# Design review: a minibinder for an anti-sigma factor antagonist

The target is a bacterial anti-sigma factor antagonist, and the sequence shown may be one domain of it.

Target sequence: MDINRTHYNRCSVVWANGRIDTNTAPDLEKAFKEVINENKANIVFDMDEVNFISSRGIWVILETQKACKREDGDFVIAQANEDIKKSLDLAGVQHFVHMYDDLIEAVGSF

Starting binder: DNESVEEFKKIFAILKKKAEEAKKNEDKEEKLKKLKEAFKELNSLFFEVDEQADEEDDEELKEVLKEVFYAVYDVKAEVAEEIAKNQ

A model of the two together, with the target as the first chain:
């Protein structure tokens, strides 16, 4: 798994590729925590190259969204594919996290 | 606390068995009804475990609650797949 971060004036984009599973979810969680610790609690998670998410990855998404809200920010998802959306929908993520098909729209929501 | 964690595990075991029994129903409409009932209960448990794990200060108990969270999600996903197959 590769993880990249891009900081804009109003949000930060965190991008990851491949599988979010038991082996990789801790690295993703750390990356989100680092962004929040830098006082950047407006996060776009770009999932364009994510092809699998486990229940551990679901936990990280929900935990990070709660952490962003505690810092008066928000957490949104961009470019999740249909299989990822199904996994997220099963956990009710859509009730807490806005999902955008387009990265520019997700960034522009801030 | 440890008693709450054990109660979540007991409820999960009951709901997992309920889902497994629903999959065996030969009547498609009754099967769908039972699968949807199990999914709704698993969904409620999922959010209760999530909330309890988030609030838990004991790291060992928190990790146990997170493992329950993972397991509940996996069964929810299996049940959702069964529902899709029978629609």
């Amino acid at each position: 798994m590769d993880i990249n971060r891009t900081h804009y004036n109003r949000c930060s984009v965190v991008w990851a590729n491949g599988r979010i599973d038991t082996n990789t979810a801790p690295d993703l969680e750390k990356a989100f925590k680092e962004v929040i610790n830098e006082n950047k609690a407006n996060i776009v998670f770009d999932m364009d190259e994510v092809n699998f998410i486990s229940s551990r990855g679901i936990w990280v998404i929900l935990e990070t969204q709660k952490a962003c809200k505690r810092e008066d920010g928000d957490f949104v998802i961009a470019q999740a594919n249909e299989d990822i959306k199904k996994s997220l929908d099963l956990a009710g993520v859509q009730h807490f996290v806005h999902m955008y098909d387009d990265l520019i729209e997700a960034v522009g929501s801030f | 606390d440890n008693e709450s964690v054990e109660e979540f595990k007991k409820i999960f075991a009951i709901l997992k068995k309920k889902a497994e029994e629903a999959k065996k129903n030969e009547d498609k409409e009754e099967k769908l009804k039972k699968l949807k009932e199990a999914f709704k209960e698993l969904n409620s448990l999922f959010f209760e475990v999530d909330e309890q794990a988030d609030e838990e200060d004991d790291e060992e108990l928190k990790e146990v609650l997170k493992e329950v969270f993972y397991a509940v999600y996996d069964v929810k996903a299996e049940v959702a797949e069964e529902i899709a197959k029978n629609q």

All structures and binding effects below are computed, not measured, so each one should be read as a prediction.

## 1. F46Y/A53M/D74E

These substitutions fall on helices 2 and 3 of the binder. In the starting design, binder Phe46 packs against target Ala91, Ala53 sits against target Trp59, and Asp74 only grazes target Ser55. Should F46Y/A53M/D74E be adopted, the target is predicted to be held far more weakly. The running best remains the starting design. The model gives no trustworthy pose for this variant, so its new contacts cannot be read. One possible reason is size: methionine is much bulkier than the alanine facing Trp59. The trial does not separate the substitutions.

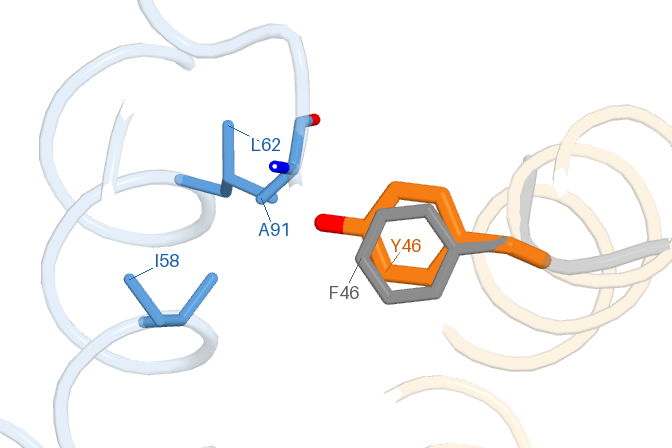
F46Y, with the old side chain in gray, the new one in orange and target residues Ile58, Leu62 and Ala91 in blue, laid onto the earlier design's pose. Each close-up shows one of several predicted models, with close polar atoms joined by dashes; the text counts only contacts that most of the models share.

## 2. F46W/D50N/E67M

Binder Phe46 packs on target Ala91. On the same helix, Asp50 forms a salt bridge with target Lys66, and on helix 3 Glu67 forms one with target Arg56. Note on F46W/D50N/E67M: predicted binding goes down sharply, and the running best is unchanged. Again the modelled pose is too uncertain to show what the new side chains touch. Asparagine and methionine carry no charge, so neither can replace a salt bridge, which may contribute to the loss. How much F46W adds is unknown.

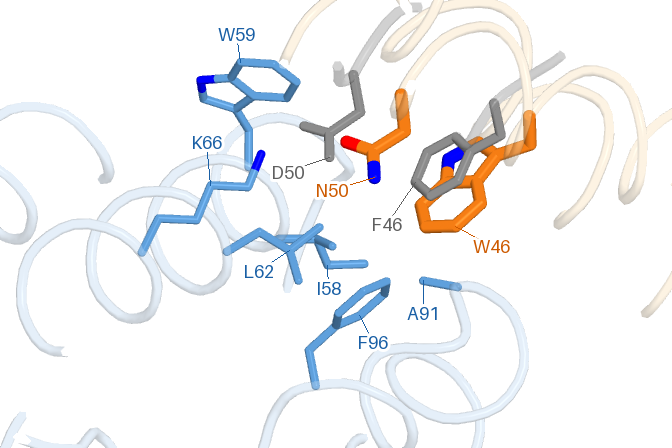
F46W and D50N, shown near target residues Ile58, Trp59, Leu62, Lys66, Ala91 and Phe96.

## 3. Y73Q

Tyr73, on the binder's helix 3, packs on target Ser55, Ile58, Leu90 and Ala91, and its side chain hydrogen-bonds to the backbone of target Ser87. Predicted binding by the Y73Q variant trails that of the running best by a wide margin, so tyrosine stays. No reliable pose emerges for the glutamine version. Because this substitution stands alone, the predicted loss belongs to it. Glutamine is polar and has no aromatic ring, so it is probably a poor substitute against Ile58 and Leu90.

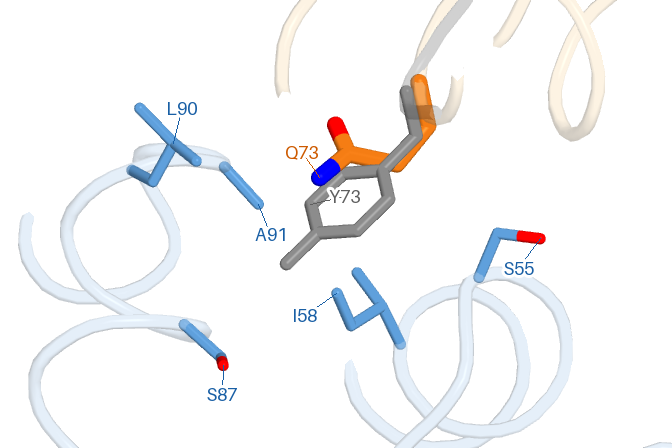
Y73Q, shown with target residues Ser55, Ile58, Ser87, Leu90 and Ala91.

## 4. D50A/A53Q/E67K

This variant revisits binder Asp50 and Glu67, which pair with target Lys66 and Arg56 respectively, and Ala53, which packs on target Trp59. In the model, the target associates with the D50A/A53Q/E67K variant far less readily than with the running best, which is kept. The pose is not dependable enough to list contacts. A likely factor is charge: E67K sets a positive side chain where a negative one had faced Arg56, while D50A removes the partner of Lys66. The shares of the individual substitutions remain unresolved.

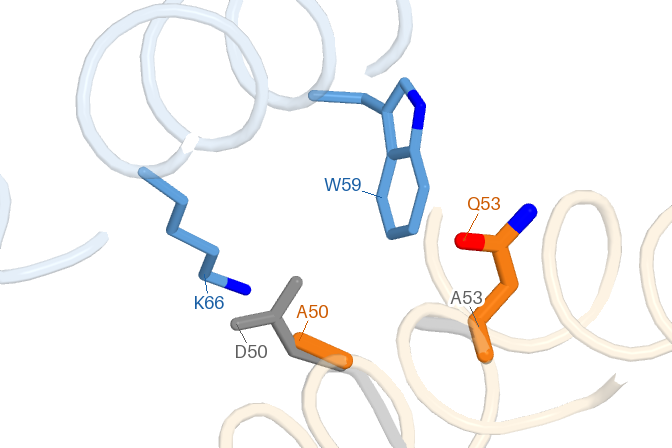
A53Q and D50A, shown beside target residues Trp59 and Lys66 and laid onto the earlier design's pose.

## 5. Y70D

Binder Tyr70, on helix 3, packs on target Ser55, Arg56 and Trp59. Should Y70D be adopted, the target is predicted to be held far more weakly, and the running best keeps its tyrosine. The model cannot place this variant with confidence. As a single substitution, it does assign the predicted loss to this position. Aspartate could in principle attract Arg56, but it is small and charged, and probably cannot replace an aromatic ring beside Trp59.

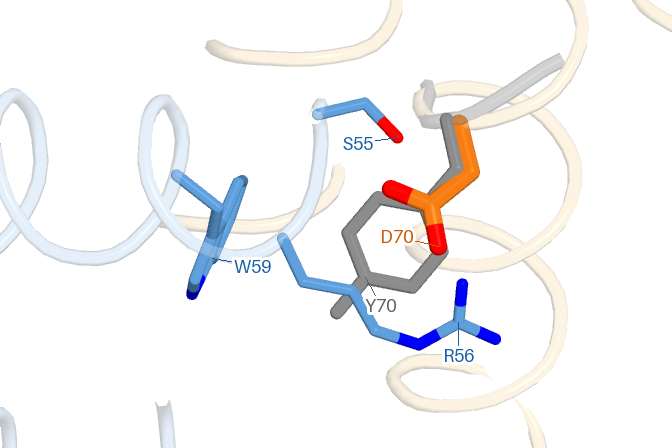
Y70D, shown with target residues Ser55, Arg56 and Trp59 and laid onto the earlier design's pose.

## 6. D50F

Binder Asp50, on helix 2, holds target Lys66 through a salt bridge. Here it alone is replaced. Note on D50F: predicted binding goes up, and the variant becomes the running best. Phe50 now packs on target Trp59, Leu62, Glu63 and Lys66. Nearby, binder Glu51 and Asp54 both form salt bridges with Lys66, and Asp54 also pairs with target Arg70. The likely reason is that a large aromatic side chain suits Trp59 and Leu62, while neighboring acids still satisfy the lysine.

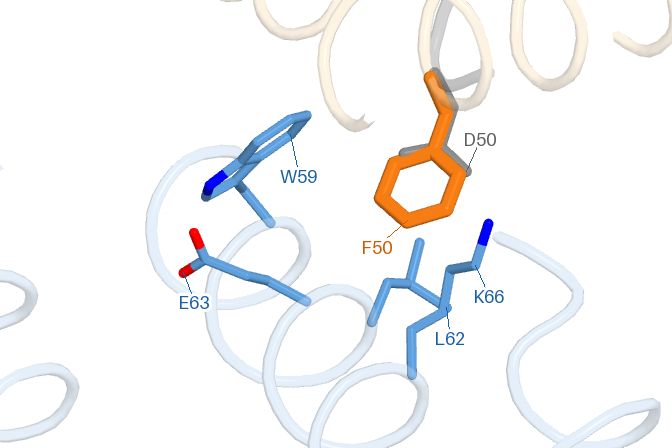
D50F, shown with target residues Trp59, Leu62, Glu63 and Lys66.

## 7. A53K/K76R

In the running best, binder Ala53 packs on target Trp59. On helix 3, Lys76 packs on target Leu90, and its side chain hydrogen-bonds to that residue's backbone. Predicted binding by the A53K/K76R variant trails that of the running best by a wide margin, so neither substitution is carried forward. No confident arrangement is available for comparison. K76R preserves the positive charge, whereas A53K puts a long, charged side chain in place of a small one facing Trp59. That makes A53K the more suspect change, though the trial does not isolate it.

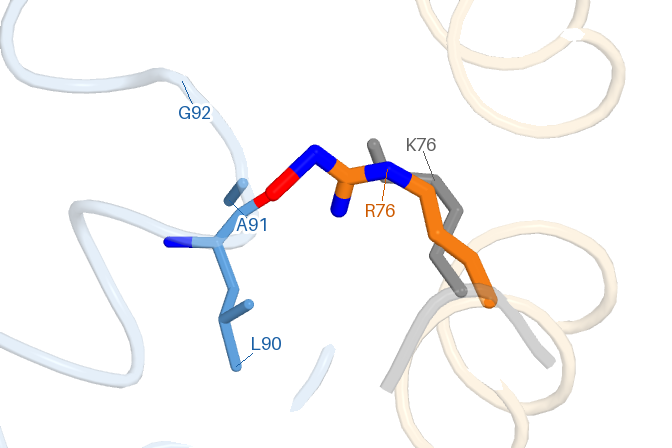
K76R, shown with target residues Leu90, Ala91 and Gly92.

## 8. F47Y/D54V/E81A

Binder Phe47, on helix 2, packs on target Phe96. Asp54, farther along that helix, forms salt bridges with target Lys66 and Arg70. Glu81, on helix 3, has no steady contact with the target. In the model, the target associates with the F47Y/D54V/E81A variant more readily than with the running best, and all these substitutions are carried forward. Tyr47 still packs on Phe96, and its side chain gains a hydrogen bond to the backbone of target Ala91. Val54 makes only slight contact with Trp59 and Arg70, and Ala81 has no steady contact. The added hydrogen bond is a plausible source of the gain, but the substitutions were not tested apart.

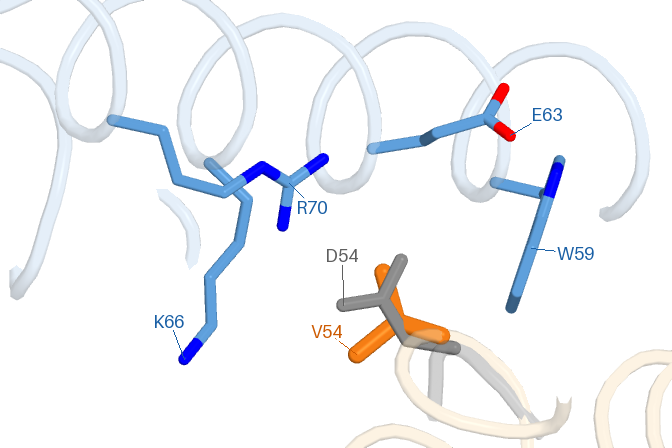
D54V, shown with target residues Trp59, Glu63, Lys66 and Arg70.

## 9. K28R/K36R

Binder Lys28 and Lys36 lie on helix 2, and neither has a steady contact with the target. Should K28R/K36R be adopted, the target is predicted to be held about equally tightly. The running best stays as it was. The arginines make no steady contact either. Since each substitution keeps its positive charge and lies away from the interface, little change would be expected.

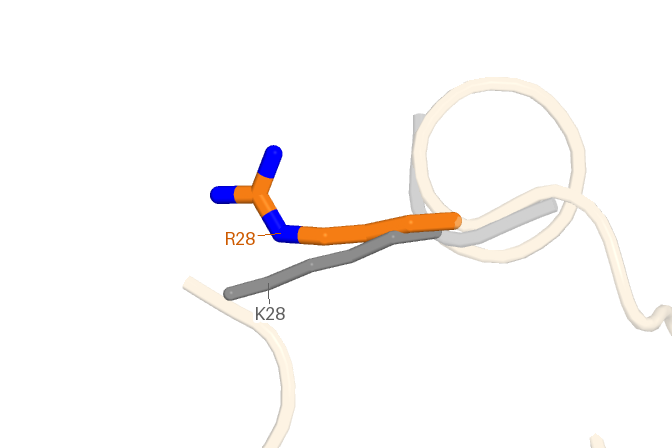
K28R, with no target residue close enough to be drawn.

## 10. N2E/N43L/V75A

Binder Asn2, on helix 1, and Val75, on helix 3, have no steady target contact. Asn43, on helix 2, lies at the edge of target Leu90. Note on N2E/N43L/V75A: predicted binding goes down, and the running best is retained. Leu43 still touches Leu90 only lightly, and the other new residues remain clear of the target. Elsewhere, binder Lys76 loses its packing on Leu90. That is a small change, and the contacts do not explain the drop or show which substitution causes it.

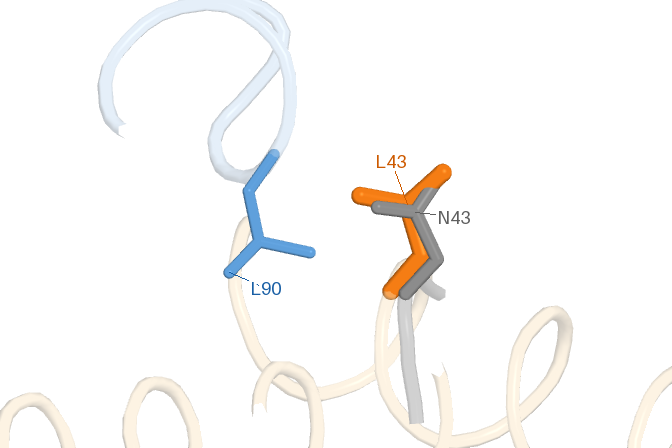
N43L, shown with target residue Leu90.

## 11. F69W

Binder Phe69, on helix 3, packs on target Ile58, Trp59 and Leu62. Predicted binding by the F69W variant trails that of the running best, so phenylalanine stays. Trp69 keeps those contacts and adds target Ser55. Binder Val54 now packs on Trp59, and binder Lys62 pairs with target Glu63. In exchange, Tyr47 no longer packs on target Phe96, and Glu51 loses its salt bridge with target Lys66. The larger ring may disturb its surroundings: more local contact does not bring better predicted binding.

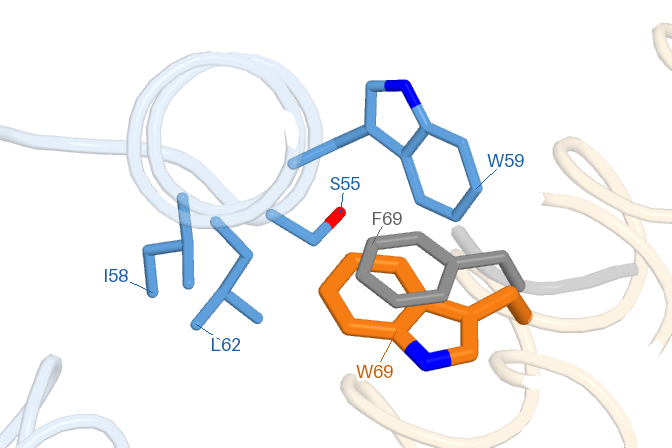
F69W, shown with target residues Ser55, Ile58, Trp59 and Leu62.

## 12. Y47E/F50Y/F69H

Each of these binder positions carries an aromatic side chain in the running best. Tyr47 packs on target Phe96 and hydrogen-bonds to the backbone of Ala91. Phe50 covers target Trp59, Leu62, Glu63 and Lys66, and Phe69 packs on Ile58, Trp59 and Leu62. In the model, the target associates with the Y47E/F50Y/F69H variant far less readily than with the running best, which is unchanged. Glu47 has no steady contact, Tyr50 keeps only Trp59 and Leu62, and His69 grazes Trp59. Replacing aromatic side chains with more polar ones probably weakens this greasy surface, but the loss cannot be divided among them.

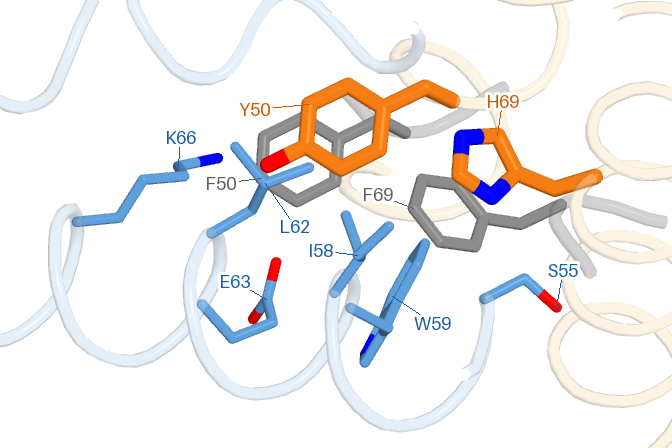
F50Y and F69H, shown with target residues Ser55, Ile58, Trp59, Leu62, Glu63 and Lys66.

## 13. K76M

Here binder Lys76 is replaced by itself. Its side chain hydrogen-bonds to the backbone of target Leu90 and also packs on that residue. Should K76M be adopted, the target is predicted to be held about equally tightly, so the running best keeps its lysine. Met76 still packs on Leu90 but gives up the hydrogen bond, while binder Tyr47 gains packing on target Ala91. Methionine's nonpolar contact may roughly offset the lost polar one.

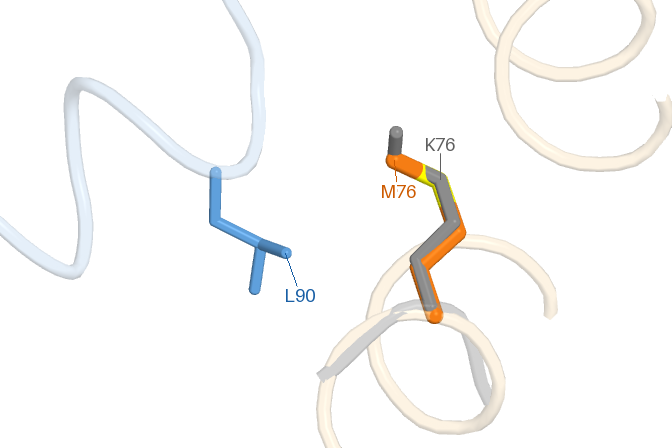
K76M, shown with target residue Leu90.

## 14. Y47E/Y70A

Binder Tyr47 packs on target Phe96 and hydrogen-bonds to the backbone of Ala91. Tyr70 packs on target Ser55, Arg56 and Trp59. Note on Y47E/Y70A: predicted binding goes down sharply, and both tyrosines remain in the running best. Glu47 has no steady contact, and Ala70 just brushes Ser55 and Arg56. Binder Glu67 also loses its salt bridge with Arg56, and Phe69 its packing on Ile58. New contacts appear: Val54 packs on Trp59, binder Lys62 pairs with target Glu63, and binder Glu63 pairs with target Arg56. They do not make up the difference, probably because so much aromatic surface is gone. The two substitutions are not separated.

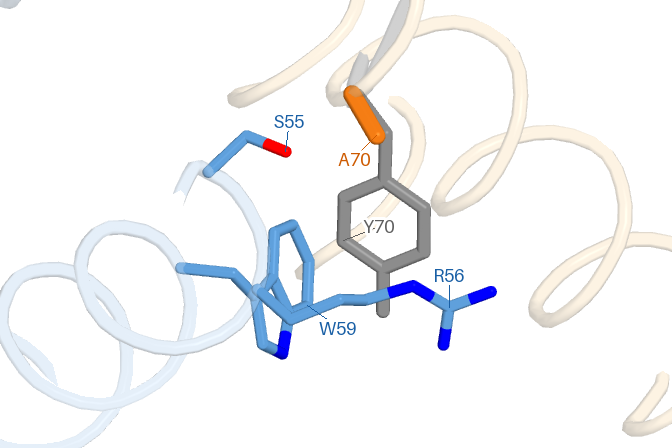
Y70A, shown with target residues Ser55, Arg56 and Trp59.

## 15. F39H/K76M

Binder Phe39, on helix 2, packs on target Leu90, while Lys76 both packs on Leu90 and hydrogen-bonds to its backbone. Predicted binding by the F39H/K76M variant surpasses that of the running best, and both substitutions are carried forward. The side chain of His39 now hydrogen-bonds to the backbone of Leu90, and Met76 packs on target Ala91. Binder Asn43 gains a hydrogen bond to the backbone of Ala91, and Tyr47 adds packing on Leu62 and Ala91. Since K76M alone changes little, the gain probably depends on F39H, either by itself or in combination with Met76.

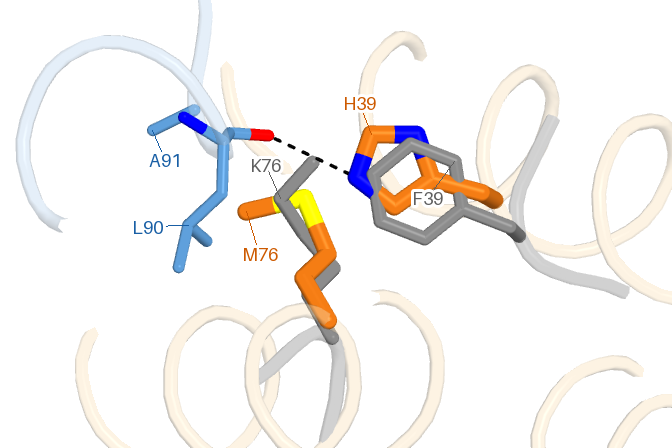
K76M and F39H, shown with target residues Leu90 and Ala91.

## 16. V54F/Y73T/M76Y

Binder Val54 packs on target Lys66, and Met76 on target Ala91. Tyr73 packs on Ser55, Ile58, Leu90 and Ala91, with a hydrogen bond to the backbone of Ser87. In the model, the target associates with the V54F/Y73T/M76Y variant far less readily than with the running best, which is kept. Phe54 reaches Glu63, Lys66 and Arg70, and Tyr76 still packs on Ala91. Thr73, however, retains only Ser55 and Ile58. Binder Asp74 gains a hydrogen bond to Ser55 and Ala81 packs on Leu90, but His39 and Asn43 lose their hydrogen bonds and Phe46 its packing on Ala91. Threonine is much smaller than tyrosine, a likely contributor given the predicted loss with Y73Q.

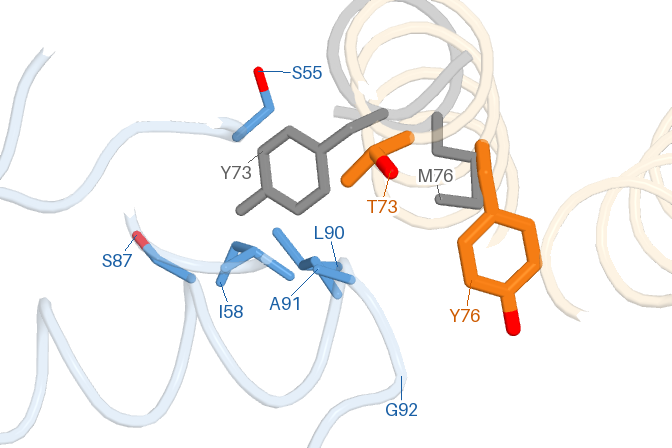
Y73T and M76Y, shown with target residues Ser55, Ile58, Ser87, Leu90, Ala91 and Gly92.

## 17. E67I/F69H

Binder Glu67 forms a salt bridge with target Arg56, and its helix 3 neighbor Phe69 packs on Ile58, Trp59 and Leu62. Should E67I/F69H be adopted, the target is predicted to be held far more weakly, and the running best stands. Ile67 has no steady contact, and His69 packs only on Trp59. Isoleucine cannot pair with arginine, and histidine is more polar than phenylalanine, so both may contribute. Their separate effects are unknown.

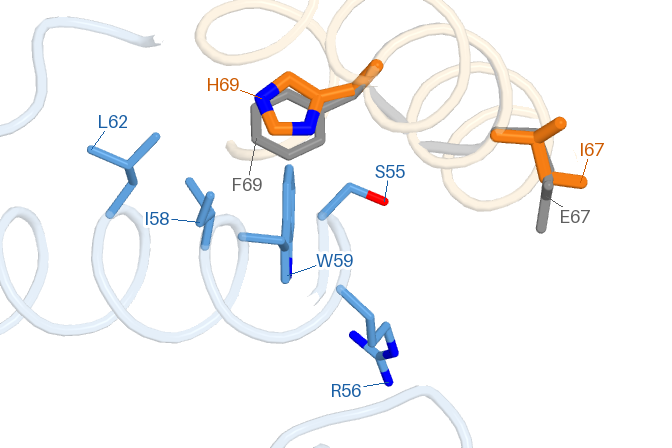
F69H and E67I, shown with target residues Ser55, Arg56, Ile58, Trp59 and Leu62.

## 18. Y47F/F50Y

Binder Tyr47 packs on target Leu62, Ala91 and Phe96 and hydrogen-bonds to the backbone of Ala91. Phe50 packs on Trp59, Leu62, Glu63 and Lys66. Note on Y47F/F50Y: predicted binding goes down sharply, and the running best is unchanged. Phe47 keeps only Phe96. Tyr50 keeps Trp59 and Leu62, and its side chain hydrogen-bonds to the backbone of Leu62. Binder Lys62 pairs with target Glu63, but His39 and Asn43 lose their hydrogen bonds and Met76 its packing on Ala91. Phe47 lacks the hydroxyl needed for the old hydrogen bond, which may be part of the cause. The pair does not show which substitution matters more.

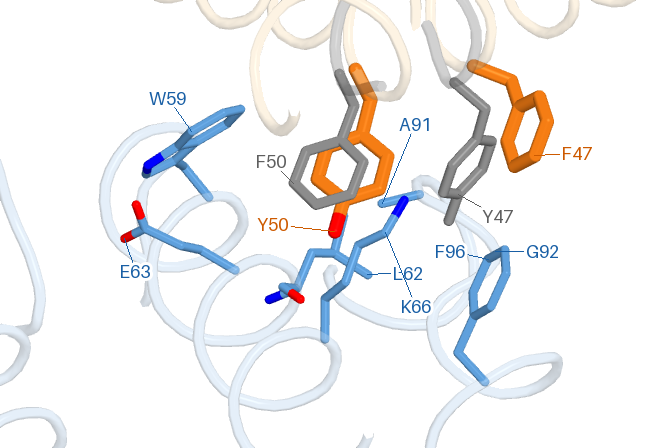
F50Y and Y47F, shown with target residues Trp59, Leu62, Glu63, Lys66, Ala91, Gly92 and Phe96.

## The overall best design

The overall best is the F39H/K76M variant, which also carries D50F and F47Y/D54V/E81A. It is predicted to bind far better than the starting design, and its modelled interface is confident.

Best design: DNESVEEFKKIFAILKKKAEEAKKNEDKEEKLKKLKEAHKELNSLFYEVFEQAVEEDDEELKEVLKEVFYAVYDVMAEVAAEIAKNQ

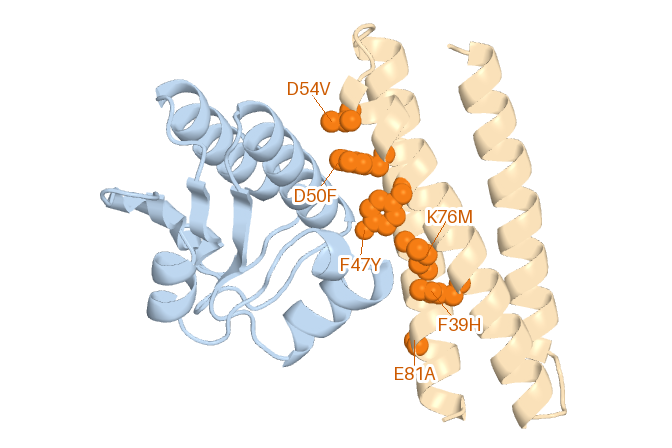
The whole complex, with the target in pale blue, the binder in pale orange and the side chains that differ from the start as orange spheres.

## What this target wants from a binder

The predictions favor a broad aromatic face on helices 2 and 3. The clearest evidence is at binder positions 50, 69, 70 and 73. Phenylalanine at 50 beats aspartate in a direct test, and suits target Trp59 and Leu62. Phenylalanine at 69 is favored over tryptophan, so extra bulk is not automatically useful, and histidine appears there only in poor combinations. Tyrosine is favored at 70 and 73: Y70D and Y73Q each cost much predicted binding alone.

Around target Leu90 and Ala91, the predictions favor side chains that combine packing with hydrogen bonds to the backbone. Tyr47 and His39 fit this pattern, though each arrived with other substitutions. Glutamate at 47 is best avoided, with the caution that it was never tested alone. Position 76 accepts lysine or methionine about equally when changed by itself.

Other lessons are more tentative. Keeping Phe46, a small Ala53 and an acidic Glu67 facing target Arg56 is prudent, because every replacement tried there belongs to a much weaker combination. None was isolated. Valine at 54 is compatible with the best design, but its own effect is unknown. Lysine-to-arginine changes at 28 and 36, away from the interface, offer little.

For the next design, the predictions favor preserving the aromatic face, keeping acids near target Lys66 and Arg56, and testing uncertain positions one at a time.